# Editing a minibinder against CcmA

A phenylalanine on a β-strand marks the binding site on the cell shape determination protein CcmA from Burkholderiales. The binder is a 65-residue miniprotein. All structures and outcomes here are predictions, with no affinity measurements behind them.

Target: MTVSKHRDHAQLGQNHHRPNRRNPALITGETPVSNHDNHRPPARLVPAEQLNNISSLIAEGAVFEGNFSSREDLGLKIDGVLKGNISFATGGTVHIGPTGLIDSTTIEADHILLEGQVRGTLMARKTLEITGTATLLGDALYDALLDIHPRAKLRGKVEFRGDLELRTAEGTGSR

Starting binder: SSSIEEILDGIWRDKNGEYRVRAIYEDGKLIVTVYDKNGKILRREELESSDFKFNLQDLIEKALQ

Predicted starting complex, target first:
Amino acid sequence: MTVSKHRDHAQLGQNHHRPNRRNPALITGETPVSNHDNHRPPARLVPAEQLNNISSLIAEGAVFEGNFSSREDLGLKIDGVLKGNISFATGGTVHIGPTGLIDSTTIEADHILLEGQVRGTLMARKTLEITGTATLLGDALYDALLDIHPRAKLRGKVEFRGDLELRTAEGTGSR
Amino acid sequence: SSSIEEILDGIWRDKNGEYRVRAIYEDGKLIVTVYDKNGKILRREELESSDFKFNLQDLIEKALQ
């Protein structure tokens, strides 16, 4: 939406919204969606190169109980159930697919694409994208870019952690 | 521990059973070990960091063969 001017405060009325209307990721019946999630026009906030280098960590139907941590810039796809934390000290891309569920965890990475369900806190240093199929029970913390689909279901807070500075009304407060 | 970075260590469950899975990072290599419920090694894979793409489900399935 306010990409170039990711400073939505700046202007009103002139940022005629670009067609940022995106179909939900879940397309059934009409289109062959299984292998072609990337068939859609690039509407993803998470860079395509990050998504293209993802390793499948947990497949649908599987449950993993444990934590993942790394200092390497790895890409993870979660399509099953993870009970535990994901912690990238640097880098990292986490893609929770529509069938994925992560319970009772903190998930920290540079890029997080949430299409499934999470209980816990997301902490994204570069991009946090929450799609229309997503459910988040917990907090979404982001340091830079955020995209939340209007159909996403969130219960918790959404908080910018990066440098934040309001214009000071007290620049006038010298009186 | 050591110069070895532990990436994950946990319990994997699917329709085939329950397994312990450990992955460590050492010298640009990912070493993934799958154990049965009794702690016997069922499979160990060594992946280069440039080829760091793996599917735990695939590893589990291969370990059962």

The binder's first strand pairs with target residues V63 to S69, while a binder loop and the start of its helix lie near target S55 to A59. Edits always refer to the binder and are made on the current lead, initially the starting sequence.

## 1. Y25K+F54E

Binder Y25 rests against target E72; loop residue F54 contacts target L57 and shares a backbone hydrogen bond with S56. The modelled interface is essentially unchanged, and the lead stays. K25 forms a salt bridge with E72, possibly offsetting E54's lack of steady contact.

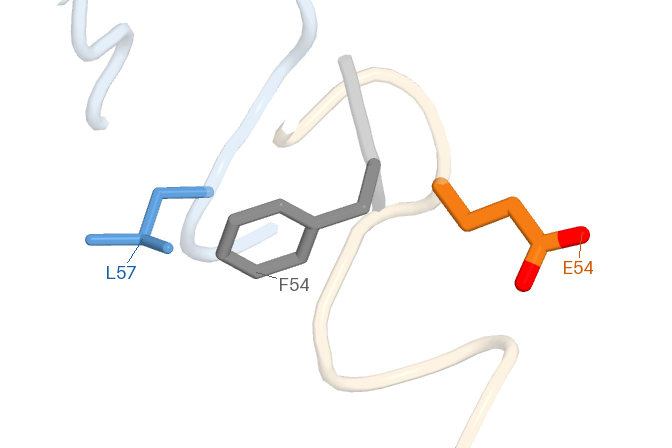
F54E near target L57, with old side chains gray, new ones orange and target residues blue. In every panel, a dashed line is a polar contact in that particular model; the text goes by what most predictions agree on, which may be fewer bonds.

## 2. I7M+G10E

In the binder's first strand, I7 packs against target F68 and S70, and G10 grazes F64, E65 and G66. The calculation strongly disfavors this design. No reliable pose emerges, perhaps because the paired strands leave no room for glutamate.

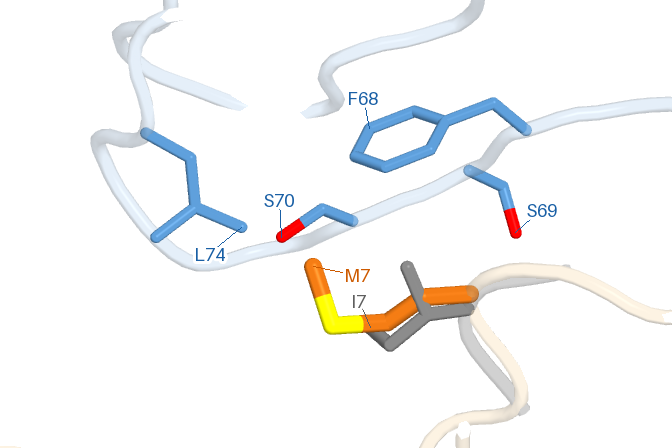
I7M overlaid on the lead's pose, with target F68, S69, S70 and L74.

## 3. E6P+I7M

Binder E6, just before the strand, makes a backbone hydrogen bond to target S69; I7 lies against F68 and S70. The modelled interface improves, making this the current lead. P6 only brushes S69, but M7 keeps isoleucine's contacts and reaches target L74, while binder L8 gains target L57. Methionine's flexible length plausibly helps, though proline may also contribute.

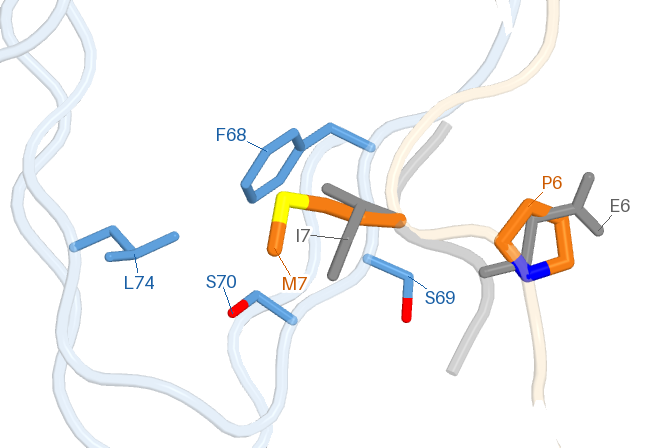
E6P+I7M beside target F68, S69, S70 and L74.

## 4. L8S+L56I

Binder L8 sits among target L57, F64 and F68. In the helix, L56 touches target L57 and bonds to the S56 backbone. The modelled interface deteriorates sharply. The pose shifts, S8 retains only F68, and I56 hardly reaches L57. Serine is probably too small and polar for this hydrophobic patch.

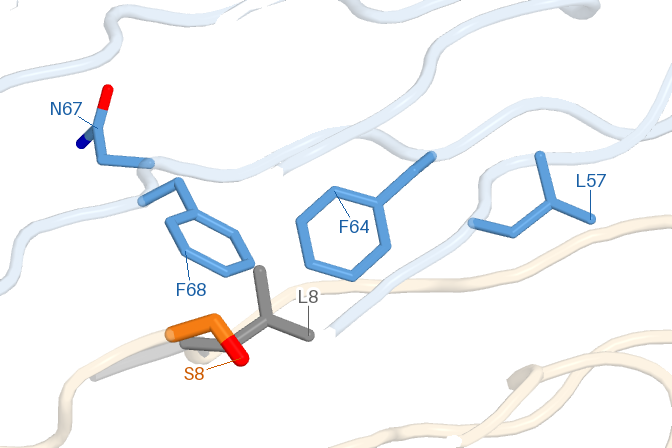
L8S with target L57, F64, N67 and F68.

## 5. M7I+N55F

Binder M7 spans target F68, S70 and L74, and loop residue N55 leans on target S56. This pair is heavily disfavored by the calculation. I7 packs only against F68, and F55 finds no stable partner. Both losses may matter.

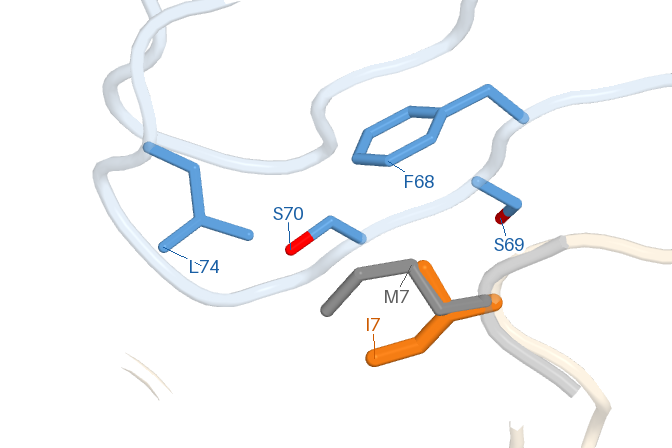
M7I with target F68, S69, S70 and L74.

## 6. M7A+L8Y

Together, binder M7 and L8 cover target L57, F64, F68, S70 and L74. Replacing both causes a large deterioration in the modelled interface. A7 keeps only its backbone bond to S69, and Y8 contacts F68 and L76 but leaves L57 and F64. New hydrogen bonds elsewhere apparently cannot replace this packing.

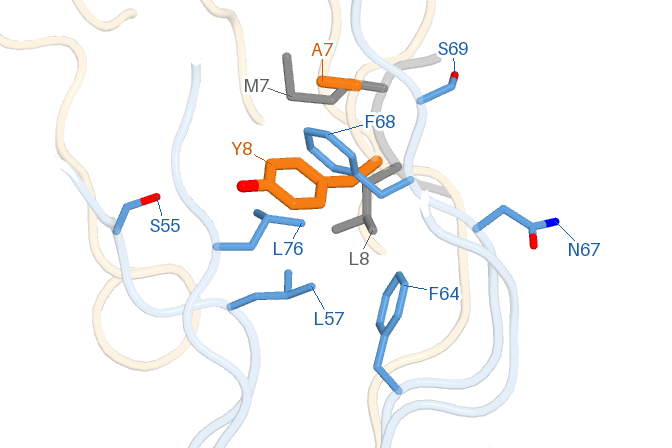
M7A+L8Y near target L57, F64, F68, S69 and L76.

## 7. M7L+F52L

Binder M7 and loop residue F52 both touch target L74, with M7 also covering F68 and S70. The calculation shows no clear preference, so the lead is retained. L7 holds F68 and S70, and L52 still meets L74, suggesting that leucine supplies enough hydrophobic bulk at both positions.

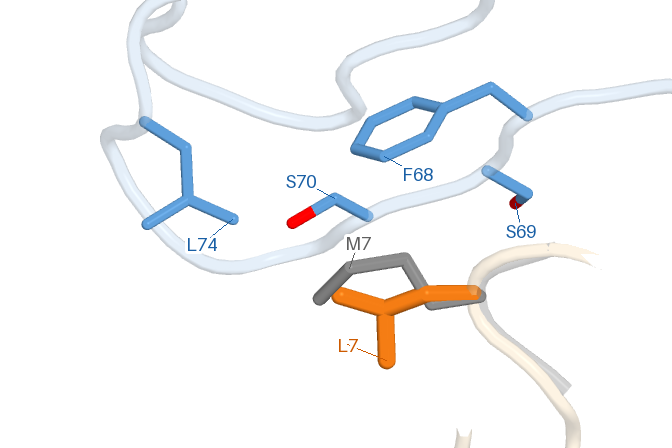
M7L with target F68, S69, S70 and L74.

## 8. R13I+L56E

Binder R13 packs on target V63 and forms a salt bridge with E65, near the like-charged K83; L56 contacts target L57 and S56. The modelled interface deteriorates markedly. I13 keeps just the backbone bond to V63, and E56 loses its bond to S56. Placing a carboxylate against target L57 may add to the cost.

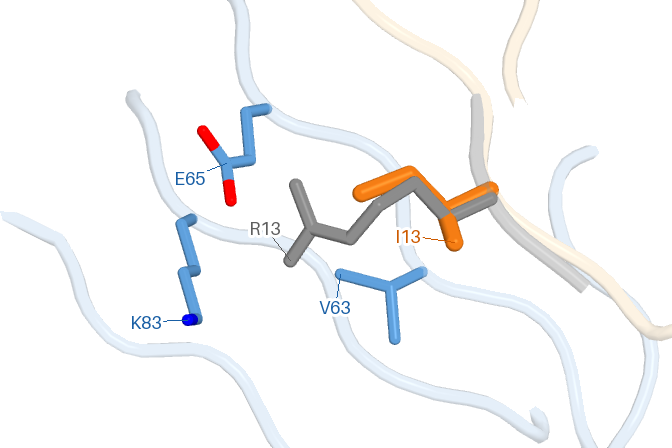
R13I with target V63, E65 and K83.

## 9. F54T+N55H

Binder F54 engages target S55, S56 and L57, and N55 adjoins S56. The design is disfavored by the calculation. Neither replacement makes lasting contact, and binder L8 loses target L57, so the loop may help seat its neighbours.

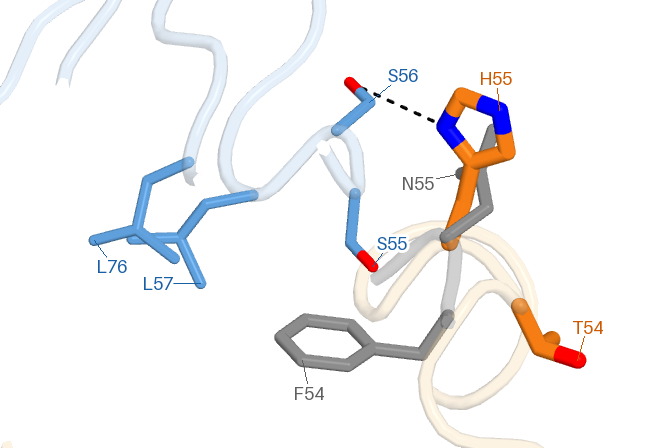
F54T+N55H near target S55, S56, L57 and L76.

## 10. L8Q+R13S

Binder L8 occupies the target's hydrophobic patch, and R13 pairs with target E65. A steep decline in the modelled interface follows. Q8 keeps F64 and F68 and hydrogen-bonds to S56 but releases L57, while S13 offers only backbone pairing. The new polar contact seems a poor exchange for the lost packing and salt bridge.

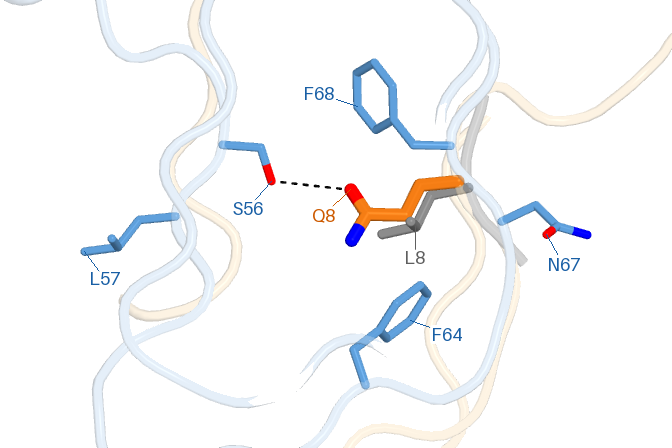
L8Q with target S56, L57, F64 and F68.

## 11. L8Q+Y25V

Binder L8 contacts target L57, F64 and F68, and second-strand Y25 touches E72. The calculation strongly disfavors the combination. The binder adopts another pose, with Q8 unengaged and V25 against target A144, F160 and L164. This probably reflects weakened anchoring at the original site.

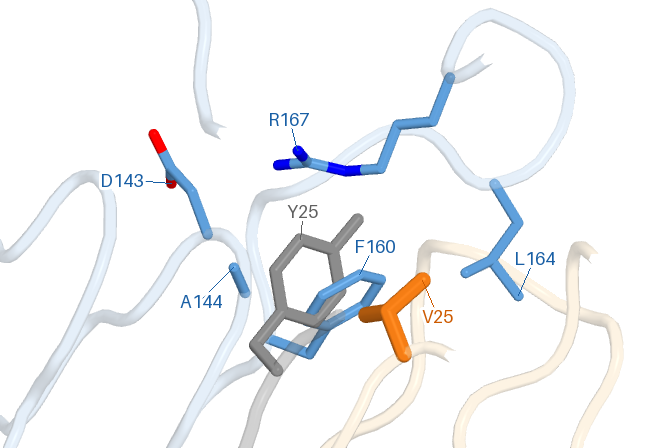
Y25V near target A144, F160 and L164, with the lead overlaid on the variant's pose.

## 12. M7I+G10F

Binder M7 packs against target F68, S70 and L74, while G10 skims F64 to G66. The modelled interface deteriorates severely, leaving no dependable pose. Since the starting binder docks with I7, crowding by F10 is the likelier cause.

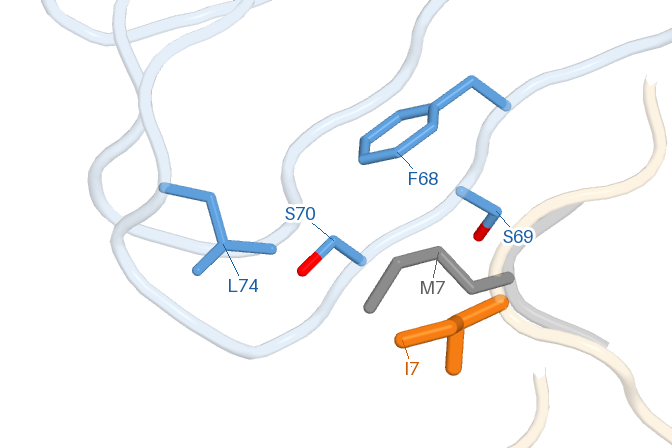
M7I overlaid on the lead's pose, with target F68, S69, S70 and L74.

## 13. G10R+I11F

Binder G10 lies near target G66, and I11 shares a backbone hydrogen bond with E65. This design, too, is strongly disfavored by the calculation and cannot be placed with confidence. Acidic, aromatic and basic replacements of G10 now share that result, which points to limited space, although each came with another edit.

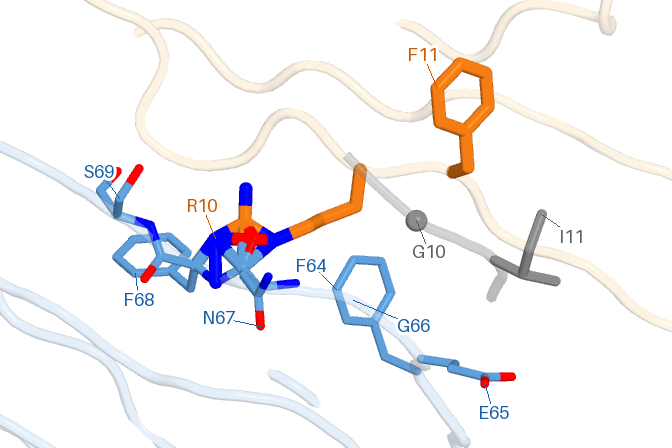
G10R+I11F beside target F64 to S69.

## 14. L8M+F54E

Binder L8 and F54 both touch target L57, with L8 also on F64 and F68, and F54 on S55 and S56. The modelled interface deteriorates. M8 preserves all of leucine's partners, whereas E54 merely grazes S55. Lost loop packing may be responsible, but F54E was tolerated alongside Y25K in design 1.

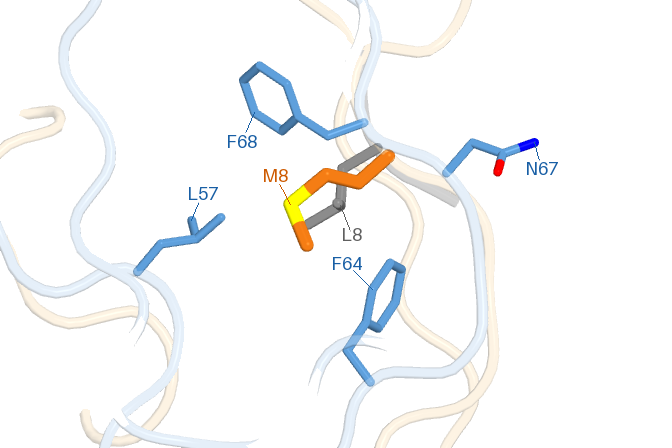
L8M with target L57, F64, N67 and F68.

## 15. I11M+R13F

Binder I11 and R13 pair through their backbones with target E65 and V63, respectively, and R13 adds its salt bridge. The modelled interface holds about level, leaving the lead in place. Both backbone bonds survive, and F13 lies across V63 and E65. Ring packing, and removing a positive charge near target K83, may compensate for the salt bridge.

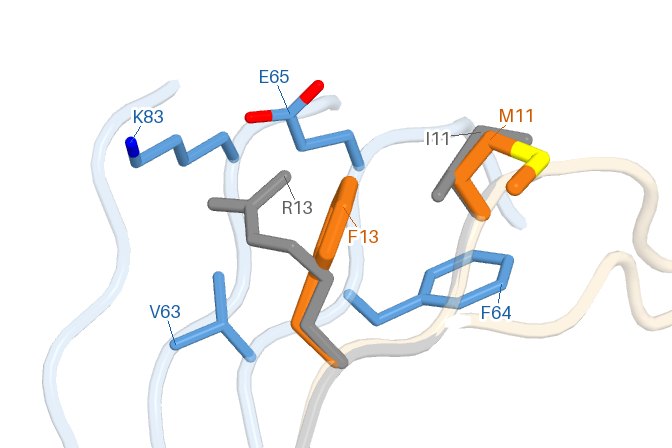
I11M+R13F with target V63, F64, E65 and K83.

## 16. N55Q+Q57E

Binder N55 touches target S56, and helix residue Q57 meets target A59. The calculation disfavors these conservative edits. Q55 loosens its hold on S56 while E57 keeps A59, small changes that do not fully explain the result.

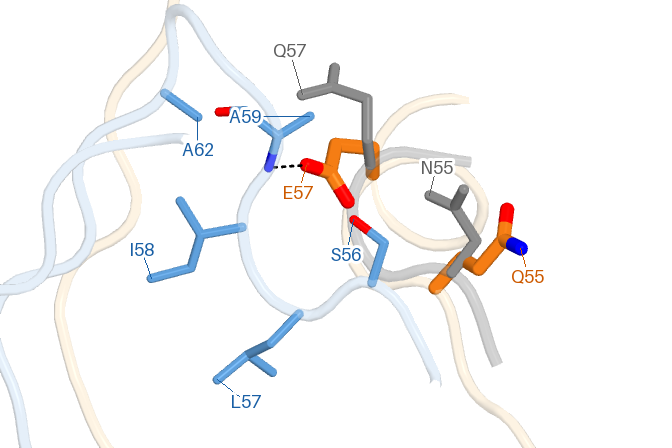
N55Q+Q57E near target S56, L57 and A59.

## 17. D14P+L56I

Binder D14 rests on target A62, and L56 contacts target S56 and L57. The modelled interface deteriorates greatly. I56 gains F64 and moves its backbone bond to L57, but P14 leaves A62. Proline may distort the paired strand, though L56I also featured in disfavored design 4.

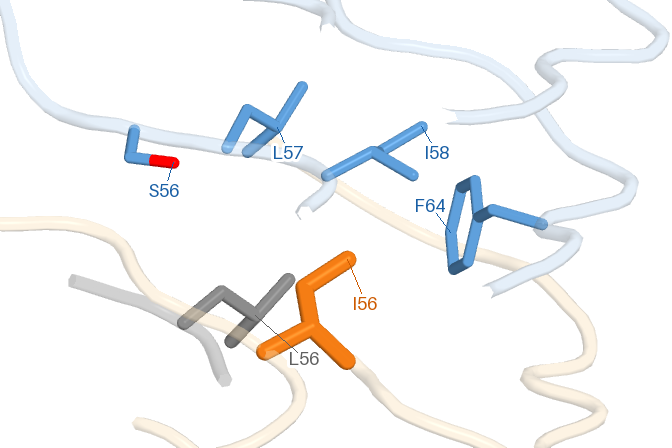
L56I with target S56, L57, I58 and F64.

## 18. W12Y+S49F

Binder W12 packs against target I58, A62 and F64; loop residue S49 has no steady contact. The calculation favors this design, which becomes the current lead. Y12 keeps only A62, but F49 adds packing on target E72 and L74. Binder L56 reaches F64 and bonds to the L57 backbone, and binder D9 pairs with target N67. The added ring may extend the interface while the smaller tyrosine admits L56.

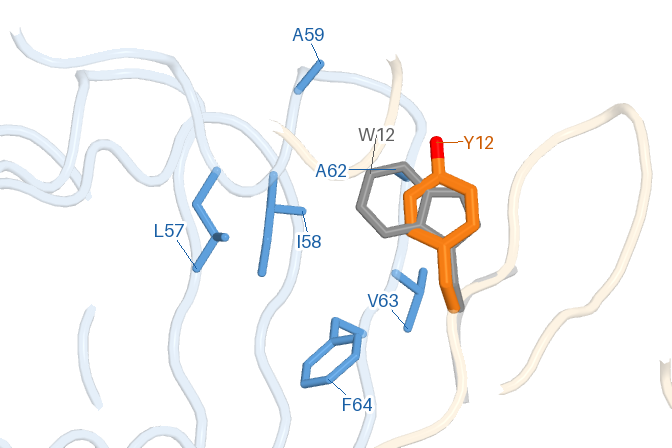
W12Y near target L57, I58, A62 and F64.

## 19. M7V+Y12W

Binder M7 now covers target F68 and S70, and Y12 touches A62. The modelled interface deteriorates. W12 recovers I58 and F64, but binder L56 loses F64 and its bond to target L57, and V7 no longer reaches S70. Valine's short reach and competition for F64 could both contribute.

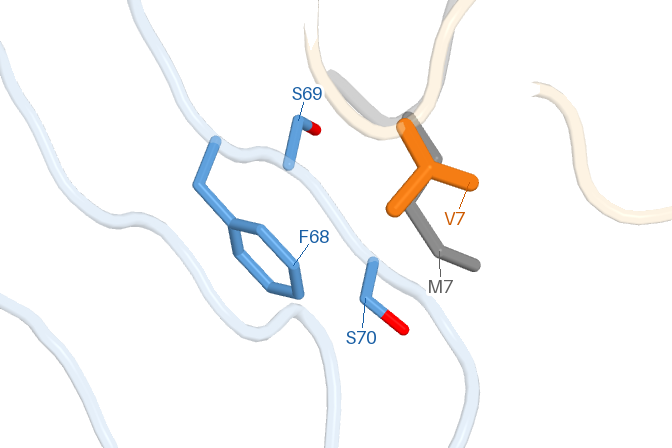
M7V with target F68, S69 and S70.

## What the predictions favor

Design 18 is the best overall, carrying E6P+I7M+W12Y+S49F. Its predicted interface is confident and greatly improved over the start.

Final binder: SSSIEPMLDGIYRDKNGEYRVRAIYEDGKLIVTVYDKNGKILRREELEFSDFKFNLQDLIEKALQ

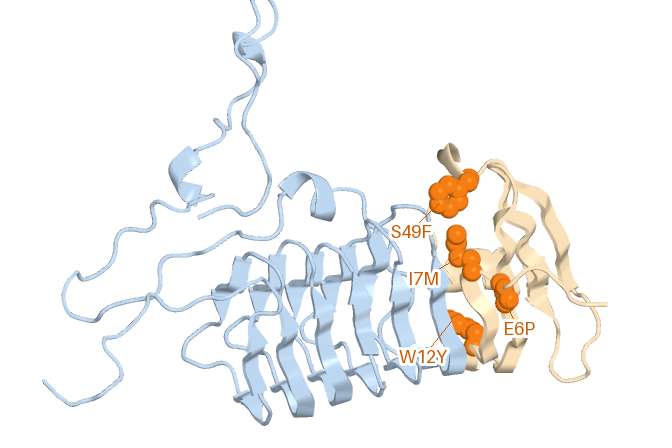
The final complex, with CcmA pale blue, the binder pale orange and side chains that differ from the start as orange spheres.

The predictions favor a binder strand whose positions 7, 9, 11 and 13 pair with the backbones of target S69, N67, E65 and V63. Position 7 suits methionine or leucine against target F68 and S70, position 8 leucine against F64 and F68, and position 10 glycine. At position 13, arginine or phenylalanine can cover target V63 and E65.

Around this strand, the favored arrangement places binder Y12 on target A62, F49 on E72 and L74, F54 on L57, F68 and L74, and L56 on L57 and F64.

Designs fare poorly in the calculation with short side chains at 7, polar ones at 8, larger ones at 10, proline at 14, or replacements of N55 or L56. Because edits came in pairs, these individual preferences remain inferences.